# Mutating a minibinder against an Aquimarina DUF2059 protein

The target is a DUF2059 domain-containing protein from Aquimarina, or possibly one domain of it: MKNRFIGLVLFFIISLQSIAQQPTLTESVTQYLNINGTTEQYEHAVSSLLVMLKQQYASKNVPDTVWDELSQHKPTAINQIKAMLVSAYRSHFDQVEINDMIDFYKTPTGQQMIKDQTKLTQEDRDKMSFFYNSPTGKKILDESDALNKSVSEISENWSRGLYKSMTALLAEKGYVL

The starting design is a 67-residue minibinder: EEEEEEEDDDESRFRKVRKFFAVVVLYILYRQIKDQLLILEARGGADPEKVKKAIKIFRLLFSFLQD

The two are predicted to dock like this:
């Protein structure tokens, strides 16, 4: 009896350690945002914002070294939006669903959708059909309106904050519109 | 005189901020529309040729705003 009780306790402890070694939902969503093209999309958005800000300040003779310095804030801005998006995704998807989404986007088909959807082959379309008709695929569609609204609101707030922080940095250096 | 200059500057700043914000919104909106159209196609709810055309139109609109 004692040996079997000890075996059950050890099995339970080992099972808990296996659960603790799995990536958290936050870590998994972060990985998903990196592989589904979202991180790159916001990197392009920050670069576009900096180009437009440079145009807005054209008459102020801001040195290129100042623009290079502002560009060094890009990683911080990207980490901020990713953390906000992780919170939104966690409210819509569980670990199994995020794992399924990661597995799909890691495939050549998933990457081709991001890179250039005009080059999707019939084999690609068949793999997309299989994924998006799965339970996880149905969940993505069912949640898409609410998630898209949240992403849009998050992105709007983030871009306003980014504009304010960039113009504040310029003002600290003596450049105001 | 000073108030007039501030009002003109404020209107110019609002326009620049609005254009700045529109670029971010268009990046996000383009991706959302593309993803929704591809999902609808994948589930059999849309003609692949119409989806391809729609995505191309939205991509061109986004590119125009970058210029």
């Amino acid at each position: 009896m004692k040996n079997r009780f000890i075996g059950l306790v050890l099995f339970f402890i080992i099972s808990l350690q296996s659960i603790a070694q799995q990536p958290t939902l936050t870590e998994s969503v972060t990985q998903y945002l990196n592989i589904n093209g979202t991180t790159e999309q916001y990197e392009h958005a920050v670069s576009s914002l900096l180009v437009m800000l440079k145009q807005q300040y054209a008459s102020k003779n801001v040195p290129d070294t100042v623009w290079d310095e502002l560009s060094q804030h890009k990683p911080t801005a990207i980490n901020q939006i990713k953390a906000m998006l992780v919170s939104a995704y966690r409210s819509h998807f569980d670990q199994v669903e995020i794992n399924d989404m990661i597995d799909f986007y890691k495939t050549p088909t998933g990457q081709q959708m991001i890179k250039d959807q005009t080059k999707l082959t019939q084999e690609d379309r068949d793999k997309m059909s299989f994924f998006y008709n799965s339970p996880t695929g149905k969940k993505i569609l069912d949640e898409s309106d609410a998630l898209n609204k949240s992403v849009s609101e998050i992105s709007e707030n983030w871009s306003r904050g980014l504009y304010k922080s960039m113009t504040a940095l310029l003002a600290e250096k003596g450049y105001v519109l | 005189e000073e108030e007039e200059e501030e009002e003109d500057d404020d209107e110019s700043r609002f326009r620049k901020v609005r254009k700045f914000f529109a670029v971010v919104v268009l990046y996000i909106l383009y991706r959302q529309i593309k993803d929704q159209l591809l999902i609808l196609e994948a589930r059999g709810g849309a003609d692949p040729e119409k989806v391809k055309k729609a995505i191309k139109i939205f991509r061109l609109l986004f590119s125009f705003l970058q210029d």

The site is mostly helical. The binder's first helix runs from the target's Gln56 and Tyr163, past Leu49, Ser159 and Tyr42, to Met128 and Tyr132, while its second helix touches the target's loop at Gln117. All structures and effects on binding here are computed, and none has been tested by experiment.

Each mutant is compared with the parent sequence, the best design up to that point. Mutations are always in the binder.

## 1. Position 31

Leucine in place of Arg31 is predicted to impair binding severely. The arginine hydrogen-bonds to the backbone of target Asn36, which leucine's hydrocarbon side chain cannot do. The mutant has no reliably modeled pose, so blaming that bond is an inference.

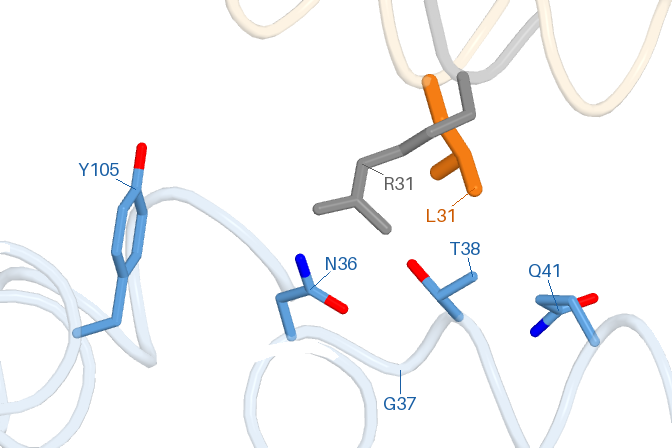
Leucine in place of Arg31 near target Asn36 and Gln41, with the old side chain gray, the new one orange and target residues blue. Only one of the repeated predictions is pictured each time, with dashes for its possible hydrogen bonds; the description keeps to bonds found in a majority of the models.

## 2. Position 28

With phenylalanine in place of Ile28, predicted binding is impaired. Isoleucine rests against target Tyr42. The mutant's placement is uncertain, but an aromatic ring may be too bulky here.

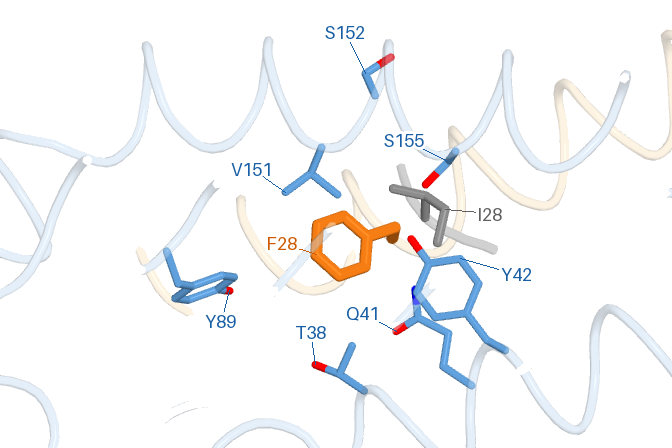
Phenylalanine in place of Ile28, with target Tyr42, Val151 and Ser155.

## 3. Position 16

Histidine in place of Lys16 leaves predicted binding essentially unchanged. Both lie against target Gln56, so this contact seems not to require lysine's length or full charge. The parent sequence stays.

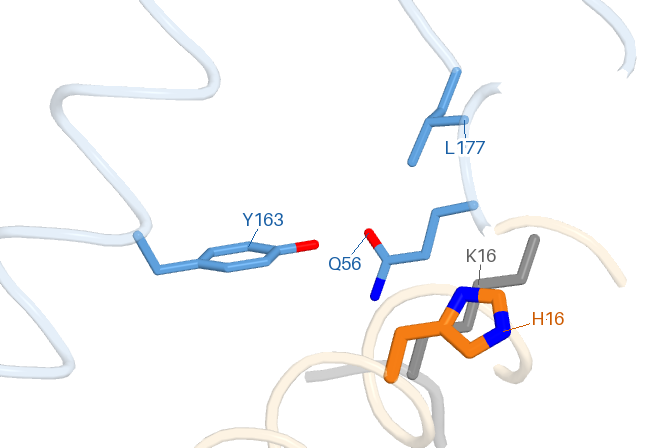
Histidine in place of Lys16, with target Gln56, Tyr163 and Leu177.

## 4. Positions 19, 31 and 34

Methionine in place of Lys19, lysine in place of Arg31 and serine in place of Lys34 are together predicted to impair binding. Met19 still meets target Met52, and Lys31 keeps the bond to target Asn36. The short Ser34, however, loses the hydrogen bond to the target's Met113 backbone, and binder Gln32 loses its bond to target Ser152. New contacts elsewhere, including a salt bridge from binder Arg59 to target Asp116, apparently do not compensate.

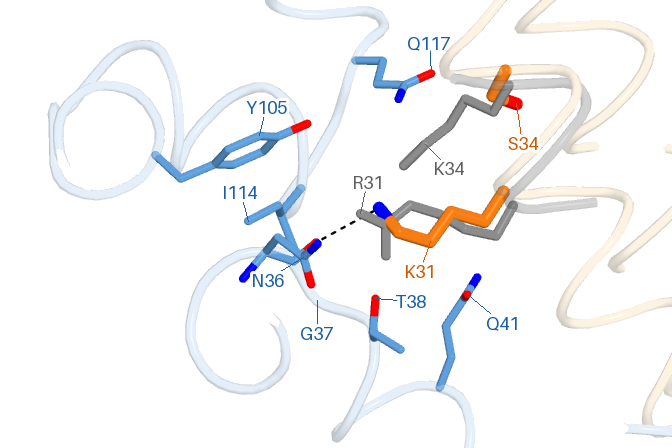
Lysine in place of Arg31 and serine in place of Lys34, with target Asn36, Gln41 and Gln117.

## 5. Position 32

Serine in place of Gln32 is expected to impair binding. Glutamine's amide hydrogen-bonds to both the target's Asn148 backbone and its Ser152. Serine bonds only to Asn148, probably being too short to bridge them.

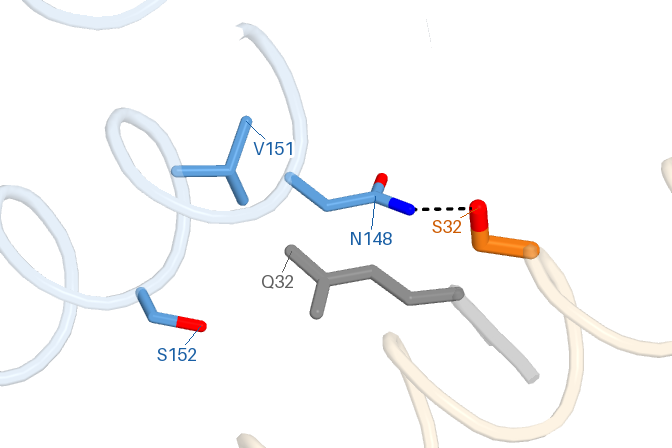
Serine in place of Gln32, with target Asn148, Val151 and Ser152.

## 6. Positions 24, 39 and 43

Alanine in place of both Val24 and Ile39, with tyrosine in place of Arg43, is predicted to impair binding greatly. In the parent sequence, Val24 touches target Ser159, while Ile39 and Arg43 cover target Tyr132 and Leu141. The alanines plausibly leave gaps, but the mutant cannot be placed reliably and no single mutation can be blamed.

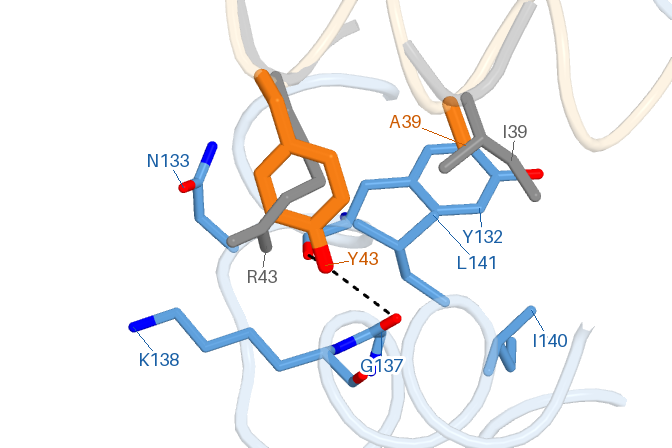
Tyrosine in place of Arg43 and alanine in place of Ile39, with target Tyr132 and Leu141.

## 7. Position 34

Aspartate in place of Lys34 sharply impairs predicted binding, and no dependable pose emerges. Lysine donates a hydrogen bond to the target's Met113 backbone. A short carboxylate cannot donate to a carbonyl oxygen and may be repelled by it.

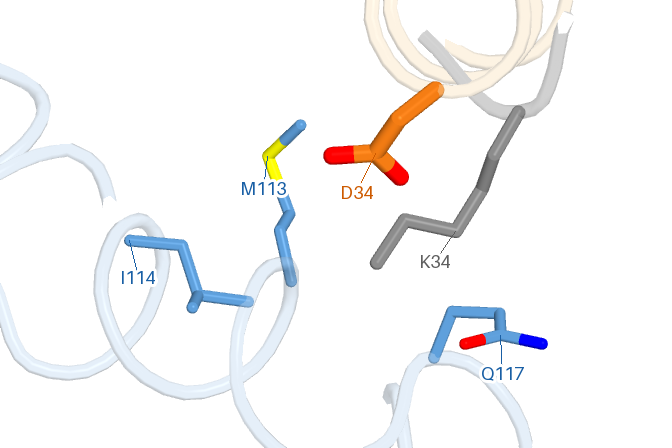
Aspartate in place of Lys34, laid onto the earlier design's pose, with target Met113, Ile114 and Gln117.

## 8. Position 17

Arginine in place of Val17 is predicted to improve binding. Both contact target Tyr163, but the longer side chain may cover the ring better. Binder Val23 also gains contact with target Leu49, and binder Val24 with target Ser155. This mutant becomes the parent sequence.

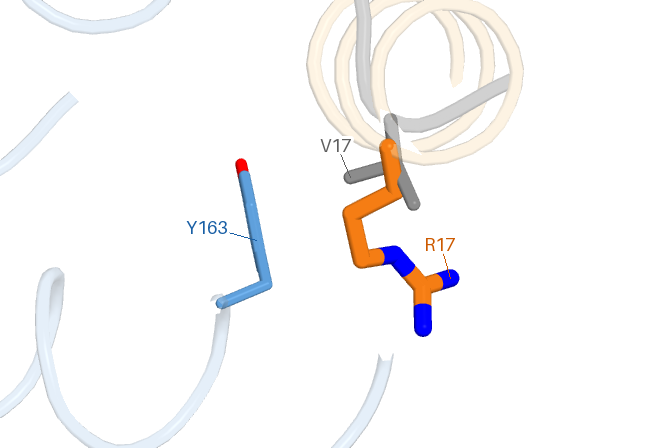
Arginine in place of Val17, beside target Tyr163.

## 9. Positions 20, 43 and 48

Leucine in place of Phe20, phenylalanine in place of Arg43 and lysine in place of Pro48 are predicted to impair binding heavily. Pro48 only grazes target Arg125. The likelier costs are shrinking the ring that meets target Leu49 and Tyr163, and losing Arg43's bond to the target's Tyr132 backbone, though no trustworthy pose confirms either.

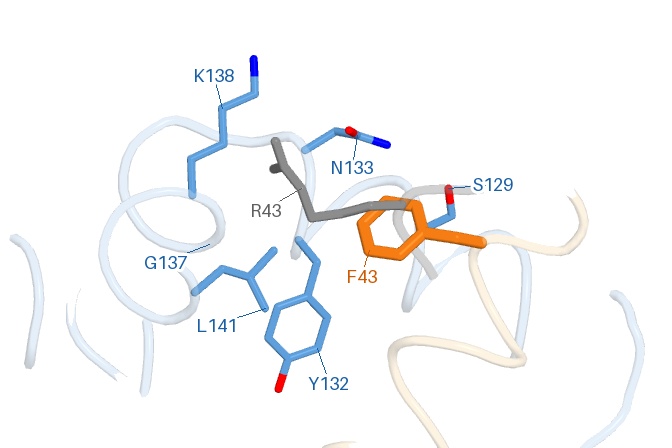
Phenylalanine in place of Arg43, with target Tyr132, Asn133 and Leu141.

## 10. Positions 28, 38 and 55

Phenylalanine in place of Ile28, glutamine in place of Leu38 and tyrosine in place of Ile55 greatly impair predicted binding, leaving the pose unresolved. Phe28 is already unfavorable alone. Glutamine may add to the cost by putting a polar group where leucine meets target Met113 and Met128, and tyrosine may crowd target Gln117.

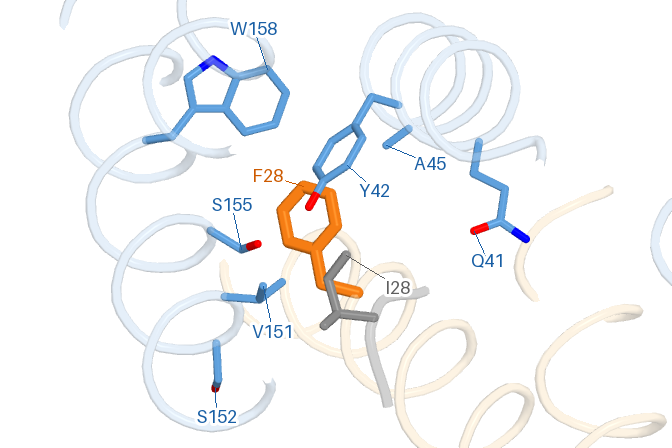
Phenylalanine in place of Ile28, with target Tyr42, Ser155 and Trp158.

## 11. Positions 16, 25 and 28

Asparagine in place of Lys16, leucine in place of Val25 and valine in place of Ile28 are predicted to improve binding. Asn16 preserves the contacts with target Gln56, position 25 still has no consistent partner, and Val28 stays against target Tyr42. The gains appear elsewhere: binder Phe20 reaches target Leu53, and binder Tyr27 bonds to the target's His44 backbone. The smaller Val28 may let the helix settle, but its effect is not isolated. All three mutations enter the parent sequence.

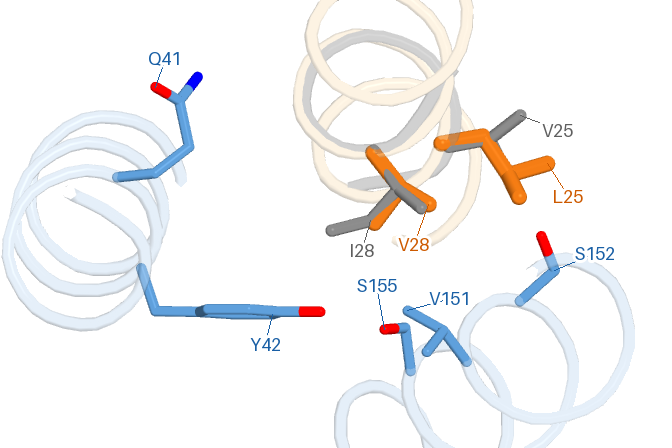
Valine in place of Ile28 and leucine in place of Val25, with target Tyr42, Ser152 and Ser155.

## 12. Position 17

Leucine in place of Arg17 makes little difference to predicted binding. It also lies against target Tyr163, suggesting that reach beyond valine's matters more than charge. Arg17 is retained.

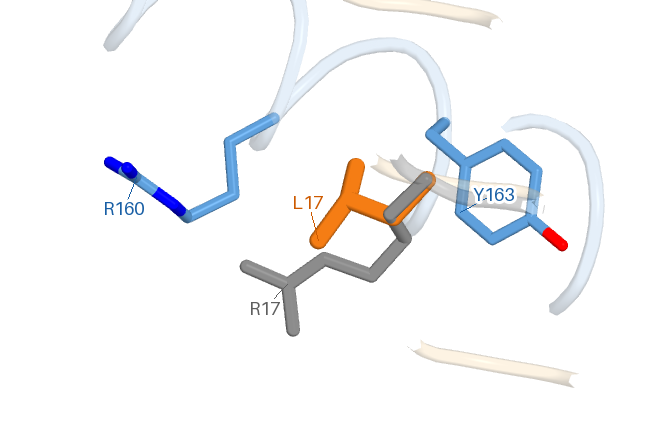
Leucine in place of Arg17, with target Arg160 and Tyr163.

## 13. Positions 34, 43 and 55

Arginine in place of Lys34, tyrosine in place of Arg43 and methionine in place of Ile55 are expected to impair binding. Tyr43 keeps the bond to the target's Tyr132 backbone, and Met55 still touches target Gln117. Arg34, though, loses lysine's bonds to the target backbone at Met113 and Ile114. If that is the cause, positive charge alone is not enough here.

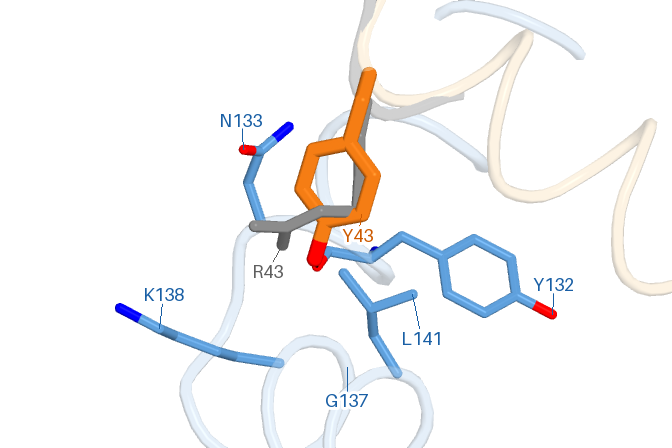
Tyrosine in place of Arg43, with target Tyr132, Asn133 and Leu141.

## 14. Position 34

Predicted binding is impaired by glutamate in place of Lys34. Glutamate hydrogen-bonds to target Gln117 but gives up the backbone bonds to target Met113 and Ile114, and binder Phe20 and Tyr27 also lose contacts. Lysine's amino group seems especially well matched to this stretch of backbone.

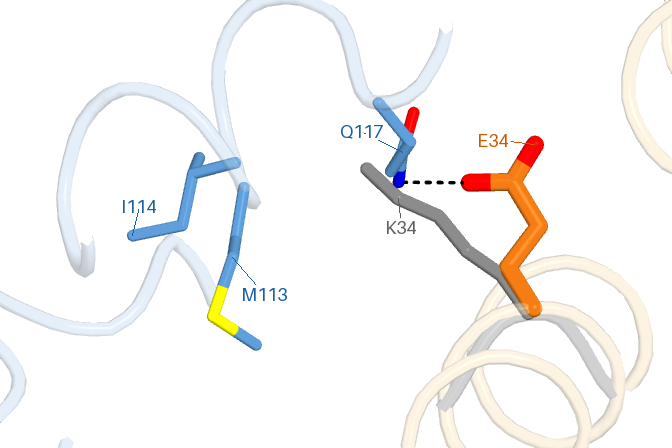
Glutamate in place of Lys34, with target Met113, Ile114 and Gln117.

## 15. Positions 17, 42 and 55

Tyrosine in place of both Arg17 and Ala42, with lysine in place of Ile55, leaves predicted binding about level. Binder Tyr17 keeps contact with target Tyr163 and bonds to target Ser159, while binder Tyr42 extends to target Arg125 and Asn133. Lys55 loses target Gln117, however, and binder Phe20 and Tyr27 shed contacts. Gains and losses may cancel, and the parent sequence stands.

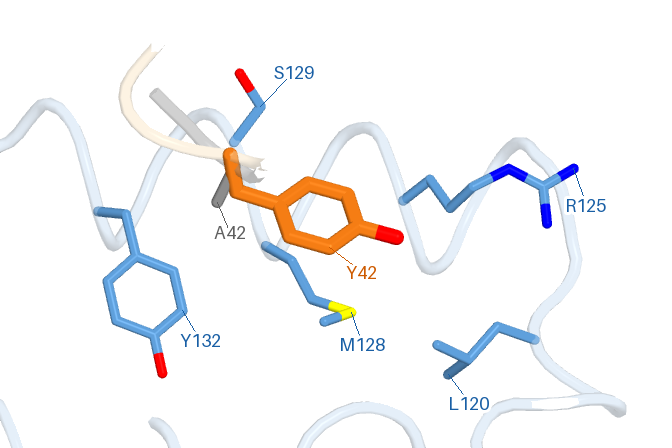
Tyrosine in place of Ala42, with target Arg125, Met128 and Tyr132.

## 16. Position 39

Methionine in place of Ile39 has no clear effect on predicted binding. Its flexible chain reaches beyond target Tyr132 to Ile140 and Leu141, but binder Tyr27 loses its bond to the target's His44 backbone, perhaps offsetting the gain. Ile39 stays.

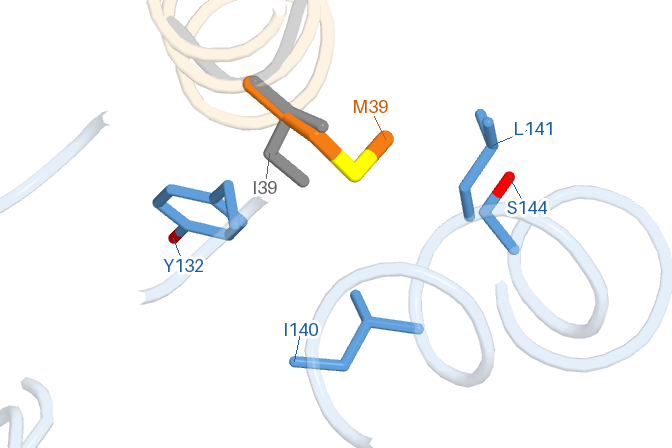
Methionine in place of Ile39, with target Tyr132, Ile140 and Leu141.

## 17. Positions 12, 13 and 21

Isoleucine in place of Ser12, leucine in place of Arg13 and valine in place of Phe21 are predicted to improve binding. Ser12 and Arg13 have no lasting target contact in the parent sequence, whereas Ile12 meets target Leu177 and Leu13 meets target Thr167. Val21 keeps phenylalanine's partners, target Glu156, Ser159 and Arg160. Binder Phe20 trades target Leu53 for Ala45, Met52 and Ser159. Added nonpolar contact and a closer fit could both contribute, and all three mutations are carried forward.

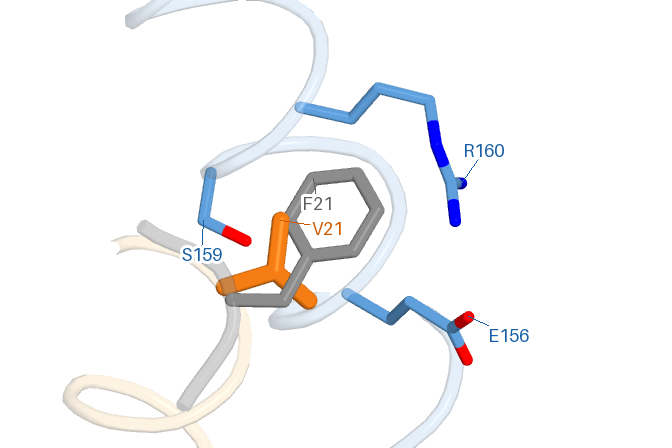
Valine in place of Phe21, with target Glu156, Ser159 and Arg160.

## 18. Positions 13, 25 and 43

Arginine in place of Leu13, isoleucine in place of Leu25 and aspartate in place of Arg43 are predicted to impair binding. Arg13 loses target Thr167, and binder Ile12 loses target Leu177. Ile25 stays by target Glu156, exchanging Ser152 for Ser155. Asp43 gives up target Tyr132 and Leu141, probably because it is short and cannot donate a hydrogen bond. Both ends of the interface lose contacts, so the cost may be shared.

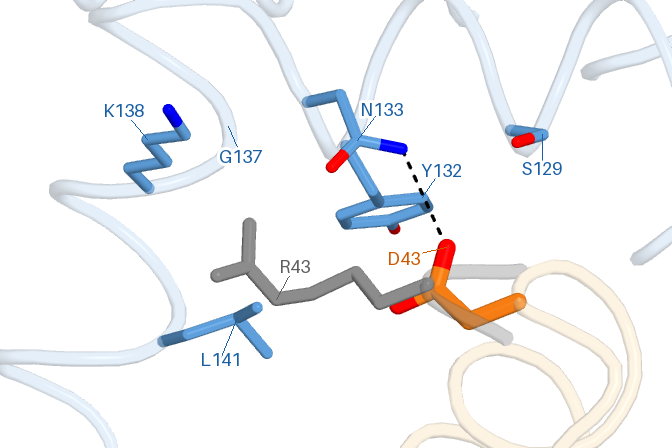
Aspartate in place of Arg43, with target Ser129, Tyr132 and Leu141.

## What this target wants from a binder

The best design is mutant 17, which combines the mutations of mutants 8, 11 and 17 and is predicted to bind far better than the start: EEEEEEEDDDEILFRNRRKFVAVVLLYVLYRQIKDQLLILEARGGADPEKVKKAIKIFRLLFSFLQD

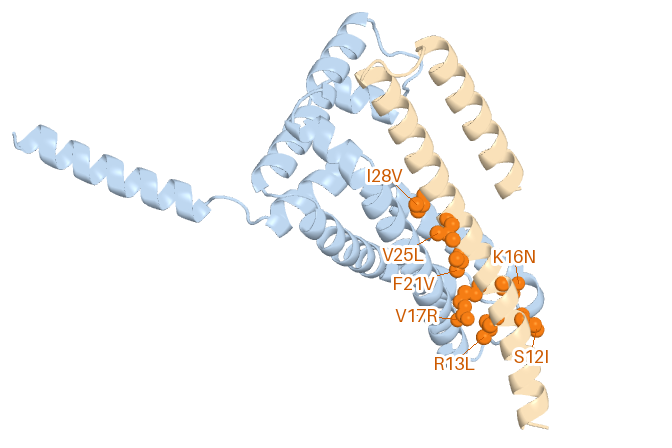
The final complex, with the target pale blue, the binder pale orange and side chains that differ from the start as orange spheres.

The predictions favor a first helix with nonpolar contacts at one end and long hydrogen-bond donors toward the other. Binder Ile12 and Leu13 meet target Leu177 and Thr167, and position 17 suits a side chain longer than valine against target Tyr163. The aromatic Phe20 sits among target Leu49, Met52, Leu162 and Tyr163, with compact valines at binder positions 21, 24 and 28 and Tyr27 against target Gln41 and His44. Farther along, nonpolar Leu38 and Ile39 cover target Met128 and Tyr132. Many of these preferences rest on combined mutations and are tentative.

Among the donors, single mutations support keeping Arg31 for the target's Asn36 backbone, Gln32 for its Asn148 and Ser152, and Lys34 for its Met113 backbone. Arg43 at target Tyr132 also looks worth keeping, although it is never mutated alone. Positions 16, 17 and 39 tolerate some variety. The predictions disfavor phenylalanine at 28, leucine at 31, serine at 32 and every replacement tried at 34, especially aspartate.